The target is a fungal lipase-type domain-containing protein from Mycobacteriales, with the sequence: MSFNPRFTRDTVLPMAEAAYAVFTTPAAEPALPAGYRKTALLQADVGVLDAITGLPDSARSLVERLTGAGPVFGLIANSRAARTVFVAFRGTLTAAEWLDDFDAFAGDYRPVAGFGHVHLGWMALYATIRDSLASNLATACAGCNHIVVTGHSLGAALAVLAAPDIFTNMPPNLEPALTTFGGPRTGLHDFAMSFNMTIDSCYRVVNLFDVVPHVPLPLPGLPYEHVGVEIAVDSGGPIDPVDRHRLAAYRAGLDKLVTSAAA

The starting design is an 87-residue minibinder: MDKGEIRARQKELVREMKAAVEEGDAERVFAGLRAYAALITPSSSQKLRKYFRAIVRALNSPGDTKAELKRILDEMDADAFSLLAQE

Predicted structure:
């Protein structure tokens, strides 16, 4: 599937926005593109962390901090008319919350044996959400034959971790397509190779001067690497990494991209 | 590496991956697959993808899939790929 700027701006980005909205008002129907409805919330259960062998204290502390304000980390939505399911993960209000103390420890991608190594904090957080996704996906996929996984910021990392798990372990085992916004590097080189051989469609929208897509910094022994294909956008305006990371900036950058594609 | 050297390396990788299958060592299976992928052109990567996906699912299925995994590896190595040969 090739990158589609209009679909990204008009459908995928609103799903990433909805993932934040359901955290604020989980009982309400969020604003969704026409024809889509929320079918489930994606919710963390931190009790899962007790079953994870070898989890560093730093990864546990990160997950407990990120889930402290509440368990909702996104939604599943579908449209039977479009035969499409969206899985959308939220990030944090500000990336500074985890960037300043960024621990780059990597370990096994647990959902698929031997698949490679990923950021342990992101993996631990995903592990707390996974059962919520797995329990709801088959019902959401009824009458649908496409899955799109998305997220912004930390939510982009969660989307990357979810996609091979959905493909491998979650009936009906459809191959997901990914589009993400402002996501950090999620895994090491081995994970990125495995991911790219498994998932054909993955587009990472990266706004000029957003800092998050550039962390963690790759180092010898910790060769962090992005998955998929980068789609560069430029929201314009003042250079401010906090503002450049916001979804509003990603919308502005996509607006320019859609205008260029219409020519 | 010339094409003969690449073919020999591919055969060696398949033997190593089959041994890893017998030992239940998924990490070595995927390490071998990634090394195998690095020896072929990007245009051939689509052909490799179907074998990679089949192995991912077989390694993570319930029950004993060792015979299936070895069969998939043999089918992969019998397929024709464009090689990243060097002078």
């Amino acid at each position: 599937m090739s990158f589609n700027p209009r679909f990204t701006r008009d459908t995928v980005l609103p799903m990433a926005e909805a993932a934040y909205a359901v955290f604020t008002t989980p009982a309400a129907e969020p604003a969704l593109p026409a024809g889509y409805r929320k079918t489930a919330l994606l919710q963390a259960d931190v009790g899962v962390l007790d079953a994870i062998t070898g989890l560093p204290d730093s990864a546990r502390s990160l997950v407990e901090r990120l889930t402290g304000a509440g368990p909702v980390f996104g939604l599943i939505a579908n449209s039977r008319a479009a035969r499409t399911v969206f899985v959308a993960f939220r990030g944090t209000l500000t990336a500074a919350e985890w960037l300043d103390d960024f621990d780059a420890f990597a370990g096994d991608y647990r959902p698929v044996a031997g698949f490679g190594h990923v950021h342990l904090g992101w993996m631990a957080l995903y592990a707390t959400i996974r059962d919520s996704l797995a329990s709801n996906l088959a019902t959401a996929c009824a009458g649908c034959n496409h899955i799109v996984v998305t997220g912004h910021s930390l939510g982009a990392a969660l989307a990357v971790l979810a996609a091979p798990d959905i493909f491998t372990n979650m009936p009906p085992n459809l191959e997901p397509a990914l589009t993400t916004f402002g996501g950090p590097r999620t895994g090491l080189h081995d994970f990125a190779m495995s991911f790219n051989m498994t998932i054909d469609s993955c587009y990472r929208v990266v706004n000029l001067f957003d800092v998050v897509p550039h962390v963690p910094l790759p180092l010898p022994g910790l060769p962090y690497e992005h998955v998929g294909v980068e789609i560069a956008v430029d929201s314009g305006g003042p250079i401010d990494p906090v503002d450049r990371h916001r979804l509003a900036a990603y919308r502005a950058g996509l607006d320019k991209l859609v205008t260029s594609a219409a020519a | 590496m010339d094409k003969g050297e690449i073919r020999a390396r591919q055969k060696e990788l398949v033997r190593e991956m089959k041994a890893a299958v017998e030992e239940g060592d998924a990490e070595r299976v995927f390490a071998g697959l990634r090394a195998y992928a690095a020896l072929i052109t990007p245009s051939s990567s689509q052909k490799l993808r179907k074998y990679f996906r089949a192995i991912v699912r077989a390694l993570n299925s319930p029950g004993d899939t060792k015979a299936e995994l070895k069969r998939i590896l043999d089918e992969m190595d019998a397929d024709a790929f464009s090689l990243l040969a060097q002078e």

The site comprises a target loop, Val112 to Gly116, and helical segments around Phe167 and Met197, with the acidic residues Glu175, Asp190 and Asp200 among them. The binder meets this surface with its second and third helices. All structures and binding outcomes described here are computed predictions, with no measurement behind them.

## Alanine 26 to isoleucine

With alanine 26 mutated to isoleucine, the complex is predicted to be far looser than with the starting design. Ala26, in the binder's second helix, rests against target Ala113, whereas the mutant cannot be placed reliably on the target. A branched side chain may be too bulky so near the loop. The starting design remains the running best.

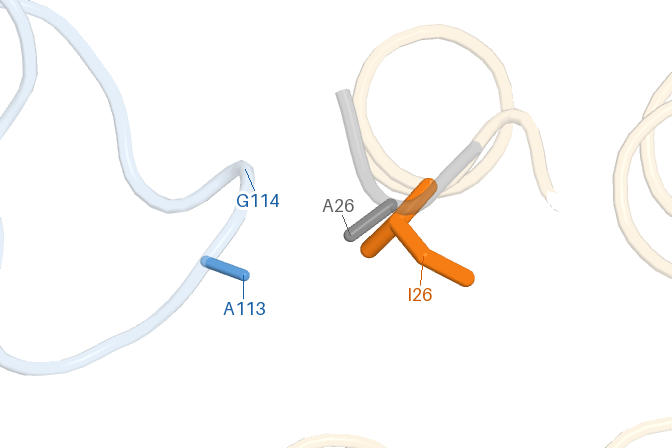
Binder alanine 26 (gray) to isoleucine (orange), with target Ala113 and Gly114 (blue). Dashes in these pictures mark polar contacts in a single prediction; some don't hold up in repeat predictions, and the text doesn't count them.

## Arginine 57 to lysine

The effect of mutating arginine 57 to lysine is to reduce predicted binding. From the third helix, Arg57 lies against target Phe167 and hydrogen bonds to the backbone of Phe167 and Asn173. Lysine keeps the charge but holds no lasting contact, suggesting that arginine's reach and multiple hydrogen bond donors matter here.

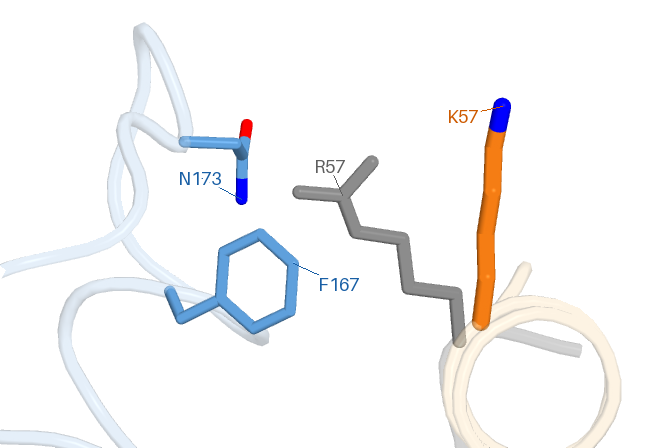
Arginine 57 to lysine, with target Phe167 and Asn173.

## Arginine 53 to lysine

Mutating arginine 53 to lysine is expected to give a tighter binder than the running best. Both residues contact target Phe167 and Thr198 and form a salt bridge with Glu175. Lysine gives up a hydrogen bond to the Thr198 backbone and gains a salt bridge with Asp200. Pairing with both carboxylates plausibly explains the gain, and Lys53 is carried forward.

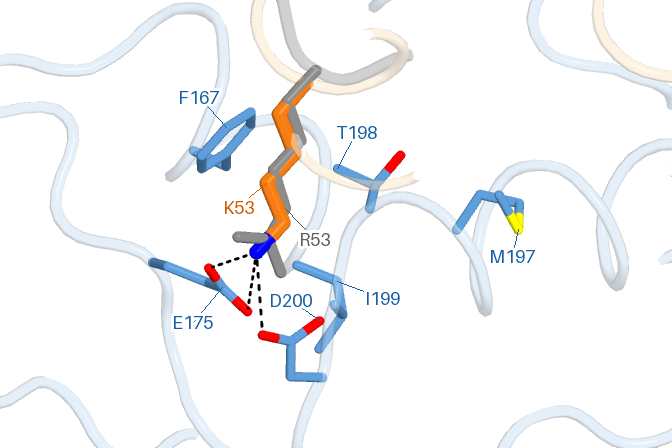
Arginine 53 to lysine, with target Phe167, Glu175, Thr198 and Asp200.

## Glutamate 27 to aspartate

If glutamate 27 becomes aspartate, predicted binding stays about the same. The shorter side chain only grazes target Gly114, against which Glu27 rests, while binder Asn60 picks up contact with target Val112. These shifts may be minor or may offset each other, and Glu27 stays.

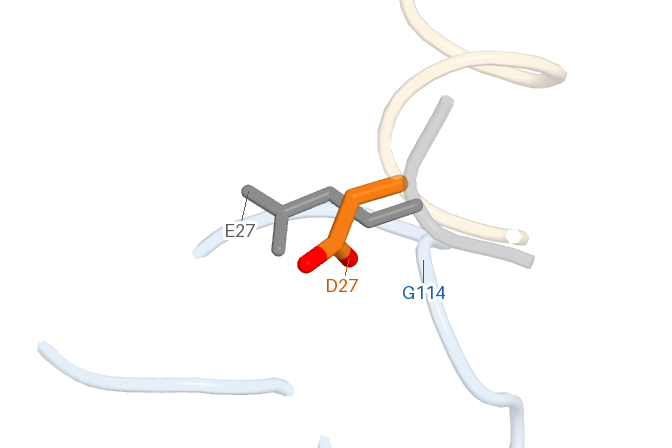
Glutamate 27 to aspartate, with target Gly114.

## Phenylalanine 52 to serine

According to the structural model, mutating phenylalanine 52 to serine greatly decreases binding. Phe52 covers target Ser194 and Met197, while serine reaches only Met197. A small polar group probably cannot replace the ring's nonpolar surface, and a new contact between binder Leu33 and target Met197 does not make up for it.

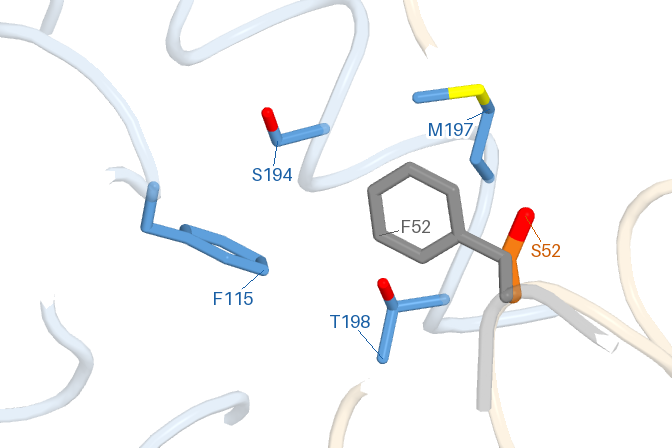
Phenylalanine 52 to serine, with target Phe115, Ser194, Met197 and Thr198.

## Arginine 34 to tyrosine

All told, the arginine 34 to tyrosine mutant is predicted to bind more weakly. In the running best, Arg34 lies against target Asp190 and Met193 and hydrogen bonds to Ser194 and the Gly114 backbone. Tyrosine keeps the Met193 and Ser194 interactions, but its backbone hydrogen bond goes to Asp190. Losing the link to the loop, and the positive charge near Asp190, may account for the decline.

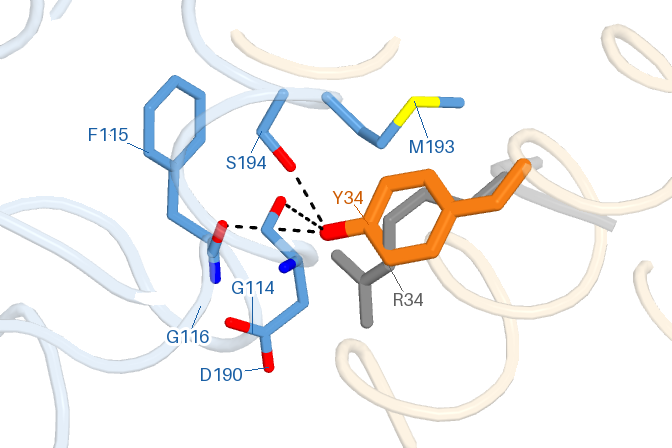
Arginine 34 to tyrosine, with target Gly114, Asp190, Met193 and Ser194.

## Serine 45 to glutamine

With serine 45 mutated to glutamine, the modelled complex is far tighter than with the running best. Ser45, in the third helix, only brushes target Met197. Glutamine makes no persistent target contact, and binder Leu48 loses its contact with Met197. The contacts do not explain this improvement. Gln45 joins Lys53 in the running best.

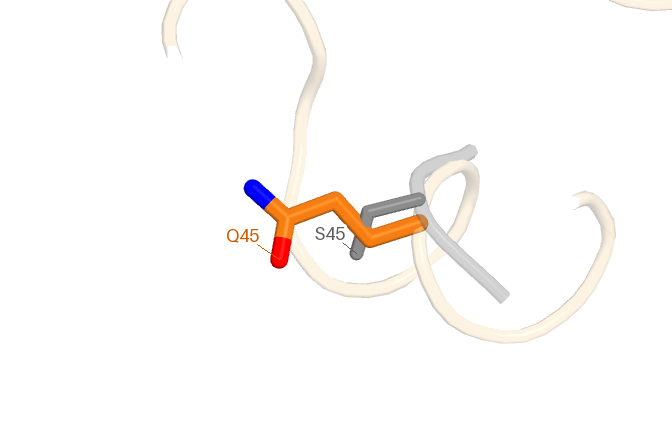
Serine 45 to glutamine, with no target residue near enough to be shown.

## Arginine 34 to phenylalanine

Mutating arginine 34 to phenylalanine sharply reduces predicted binding. The ring touches target Met193 and Ser194 but cannot form arginine's hydrogen bonds to Ser194 and Gly114, and the Asp190 contact disappears. Packing also shifts elsewhere, with binder Phe30 leaving target Val112 and binder Val56 leaving target Phe167. The milder loss with tyrosine, which still hydrogen bonds, suggests that polar interactions matter at this position.

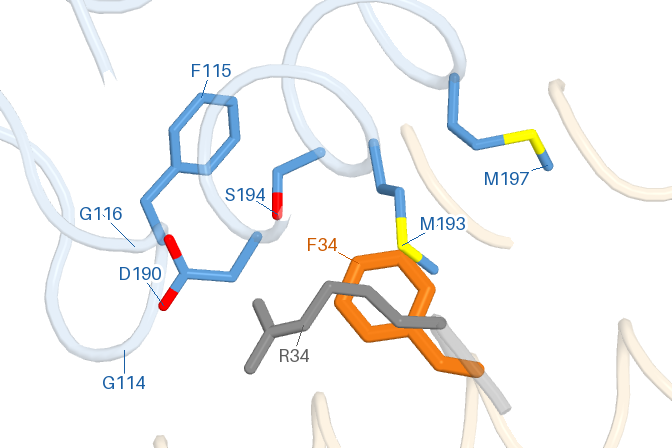
Arginine 34 to phenylalanine, with target Gly114, Asp190, Met193 and Ser194.

## Phenylalanine 52 to tyrosine

Changing phenylalanine 52 to tyrosine is expected to make a looser binder than the running best. Both rings sit against target Met197, so the contacts offer no clear cause. One possibility is that the added hydroxyl is poorly accommodated, since burying a polar group without a partner is costly.

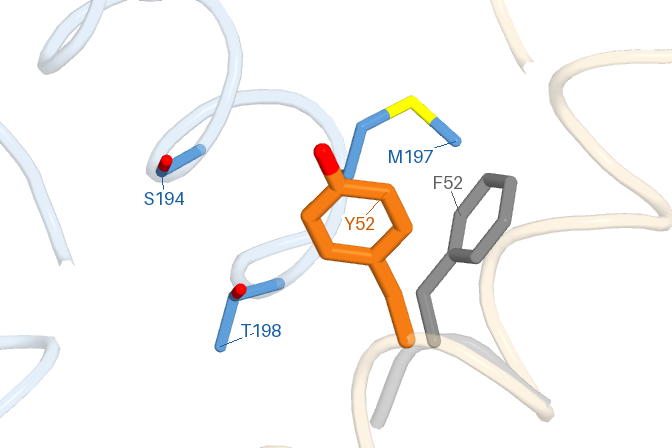
Phenylalanine 52 to tyrosine, with target Ser194, Met197 and Thr198.

## Alanine 38 to lysine

If alanine 38 becomes lysine, computed binding is essentially unchanged. Ala38, in the second helix, hardly reaches target Met193, whereas lysine lies against it. The cost of ordering a flexible side chain may cancel the added contact, and the mutation is not kept.

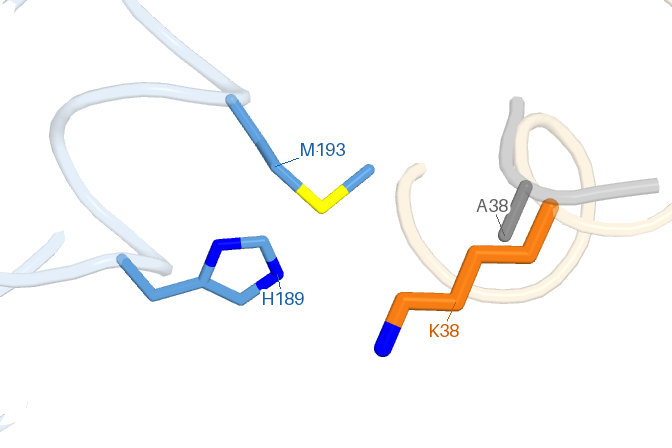
Alanine 38 to lysine, with target His189 and Met193.

## Phenylalanine 52 to isoleucine

In the model, mutating phenylalanine 52 to isoleucine severely decreases binding. Where Phe52 rests on target Met197, the mutant yields no dependable bound arrangement. Hydrophobicity alone seems insufficient, perhaps because the shorter, β-branched isoleucine cannot fill the space of a flat ring.

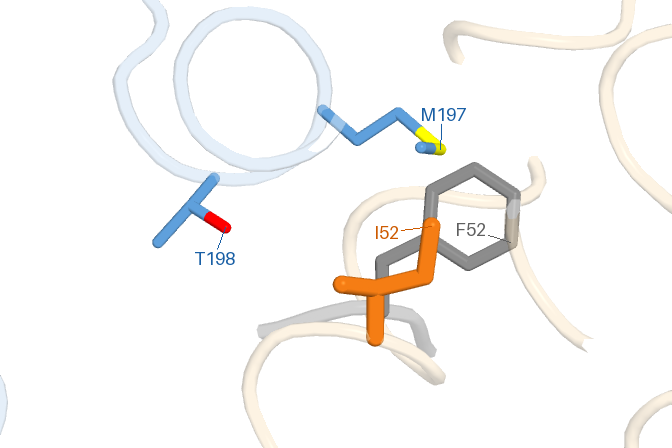
Phenylalanine 52 to isoleucine, with target Met197 and Thr198.

## Asparagine 60 to tyrosine

Overall, the asparagine 60 to tyrosine mutant is predicted to bind far more weakly. Asn60 touches target Thr168. Tyrosine keeps that contact and adds Val112, while binder Leu48 regains target Met197. These added contacts leave the loss unexplained, although the large ring may crowd this part of the site.

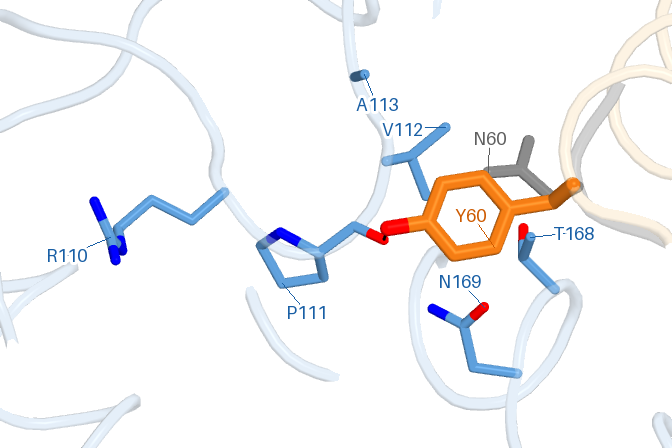
Asparagine 60 to tyrosine, with target Val112, Ala113, Thr168 and Asn169.

## Phenylalanine 52 to methionine

With phenylalanine 52 mutated to methionine, the complex is expected to be far looser than with the running best. The ring that meets target Met197 is gone, and the binder's placement becomes uncertain. Since serine, isoleucine and methionine all bring large losses and tyrosine a more moderate one, the position appears to favor an aromatic ring without a polar substituent.

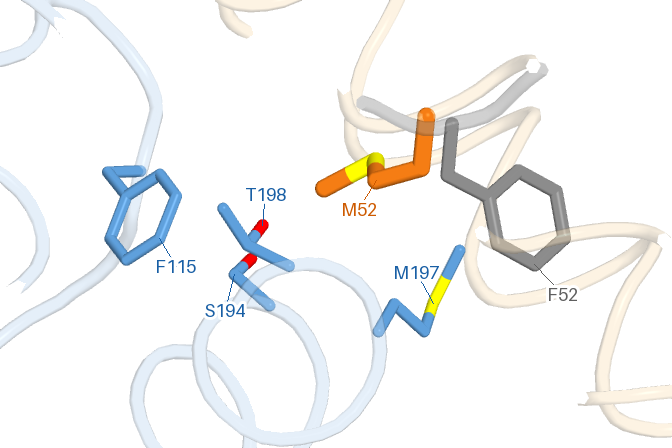
Phenylalanine 52 to methionine, with target Phe115, Ser194, Met197 and Thr198.

## Phenylalanine 30 to methionine

The effect of mutating phenylalanine 30 to methionine is to boost predicted binding. Phe30 spreads across the target loop from Val112 to Phe115, whereas methionine touches only Gly114. Binder Ala26 and Val56 also lose contact with target Ala113 and Phe167, respectively. A flexible side chain may fit the loop with less strain, though the contacts alone do not account for the gain. Met30 is carried forward.

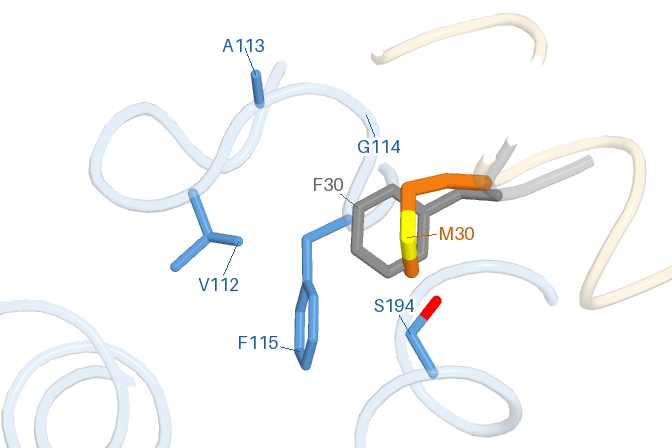
Phenylalanine 30 to methionine, with target Val112 to Phe115 and Ser194.

## Arginine 49 to lysine

Mutating arginine 49 to lysine is predicted to leave the binder about as tight as the running best. Either residue lies against target Met197, hydrogen bonds to the Asn196 backbone and forms a salt bridge with Asp200, which probably makes them interchangeable. A new hydrogen bond from binder Asn60 to the backbone of target Ala113 brings no evident benefit, and Arg49 stays.

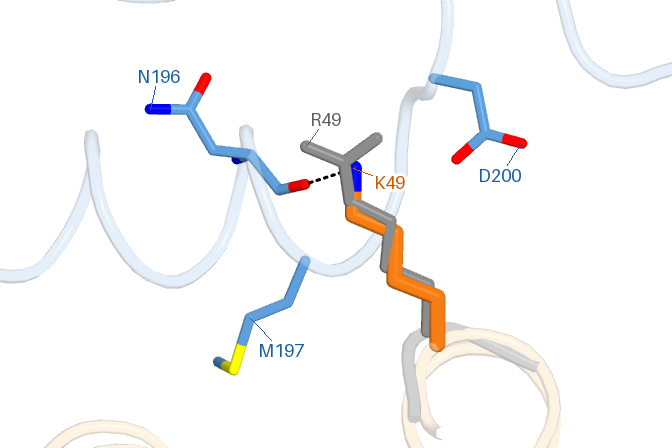
Arginine 49 to lysine, with target Asn196, Met197 and Asp200.

## The resulting design

The best design combines Met30, Gln45 and Lys53 and is predicted to bind far more strongly than the starting design. Its sequence is: MDKGEIRARQKELVREMKAAVEEGDAERVMAGLRAYAALITPSSQQKLRKYFKAIVRALNSPGDTKAELKRILDEMDADAFSLLAQE

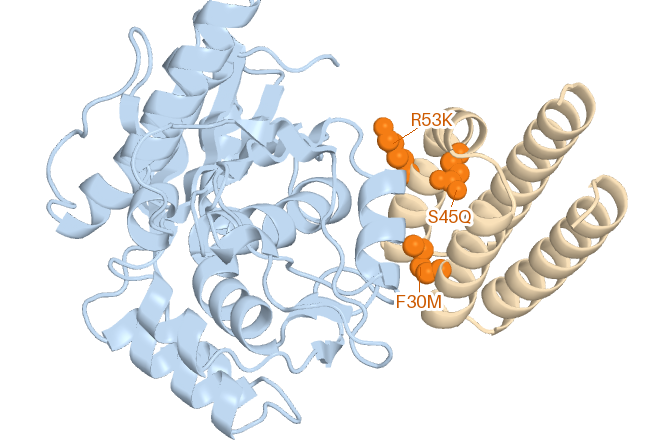
The final complex, with the target in pale blue, the binder in pale orange and the side chains that differ from the start as orange spheres.

The predictions favor a binder that surrounds an aromatic contact with basic, hydrogen bonding side chains. Binder position 52 prefers phenylalanine against target Met197. Arginine is favored at 34, where it links the target's Gly114 loop to Ser194, and at 57, where it reaches the backbone of Phe167 and Asn173. Lysine is preferred at 53, between target Glu175 and Asp200, while either basic residue serves at 49. Methionine at 30 and glutamine at 45 are also favored, for reasons the contacts do not reveal.

The changes tried at binder positions 27 and 38 make little predicted difference. The predictions argue against replacing Phe52, placing tyrosine or phenylalanine at 34, shortening Arg57 to lysine, or adding bulk beside the target loop with isoleucine at 26 or tyrosine at 60.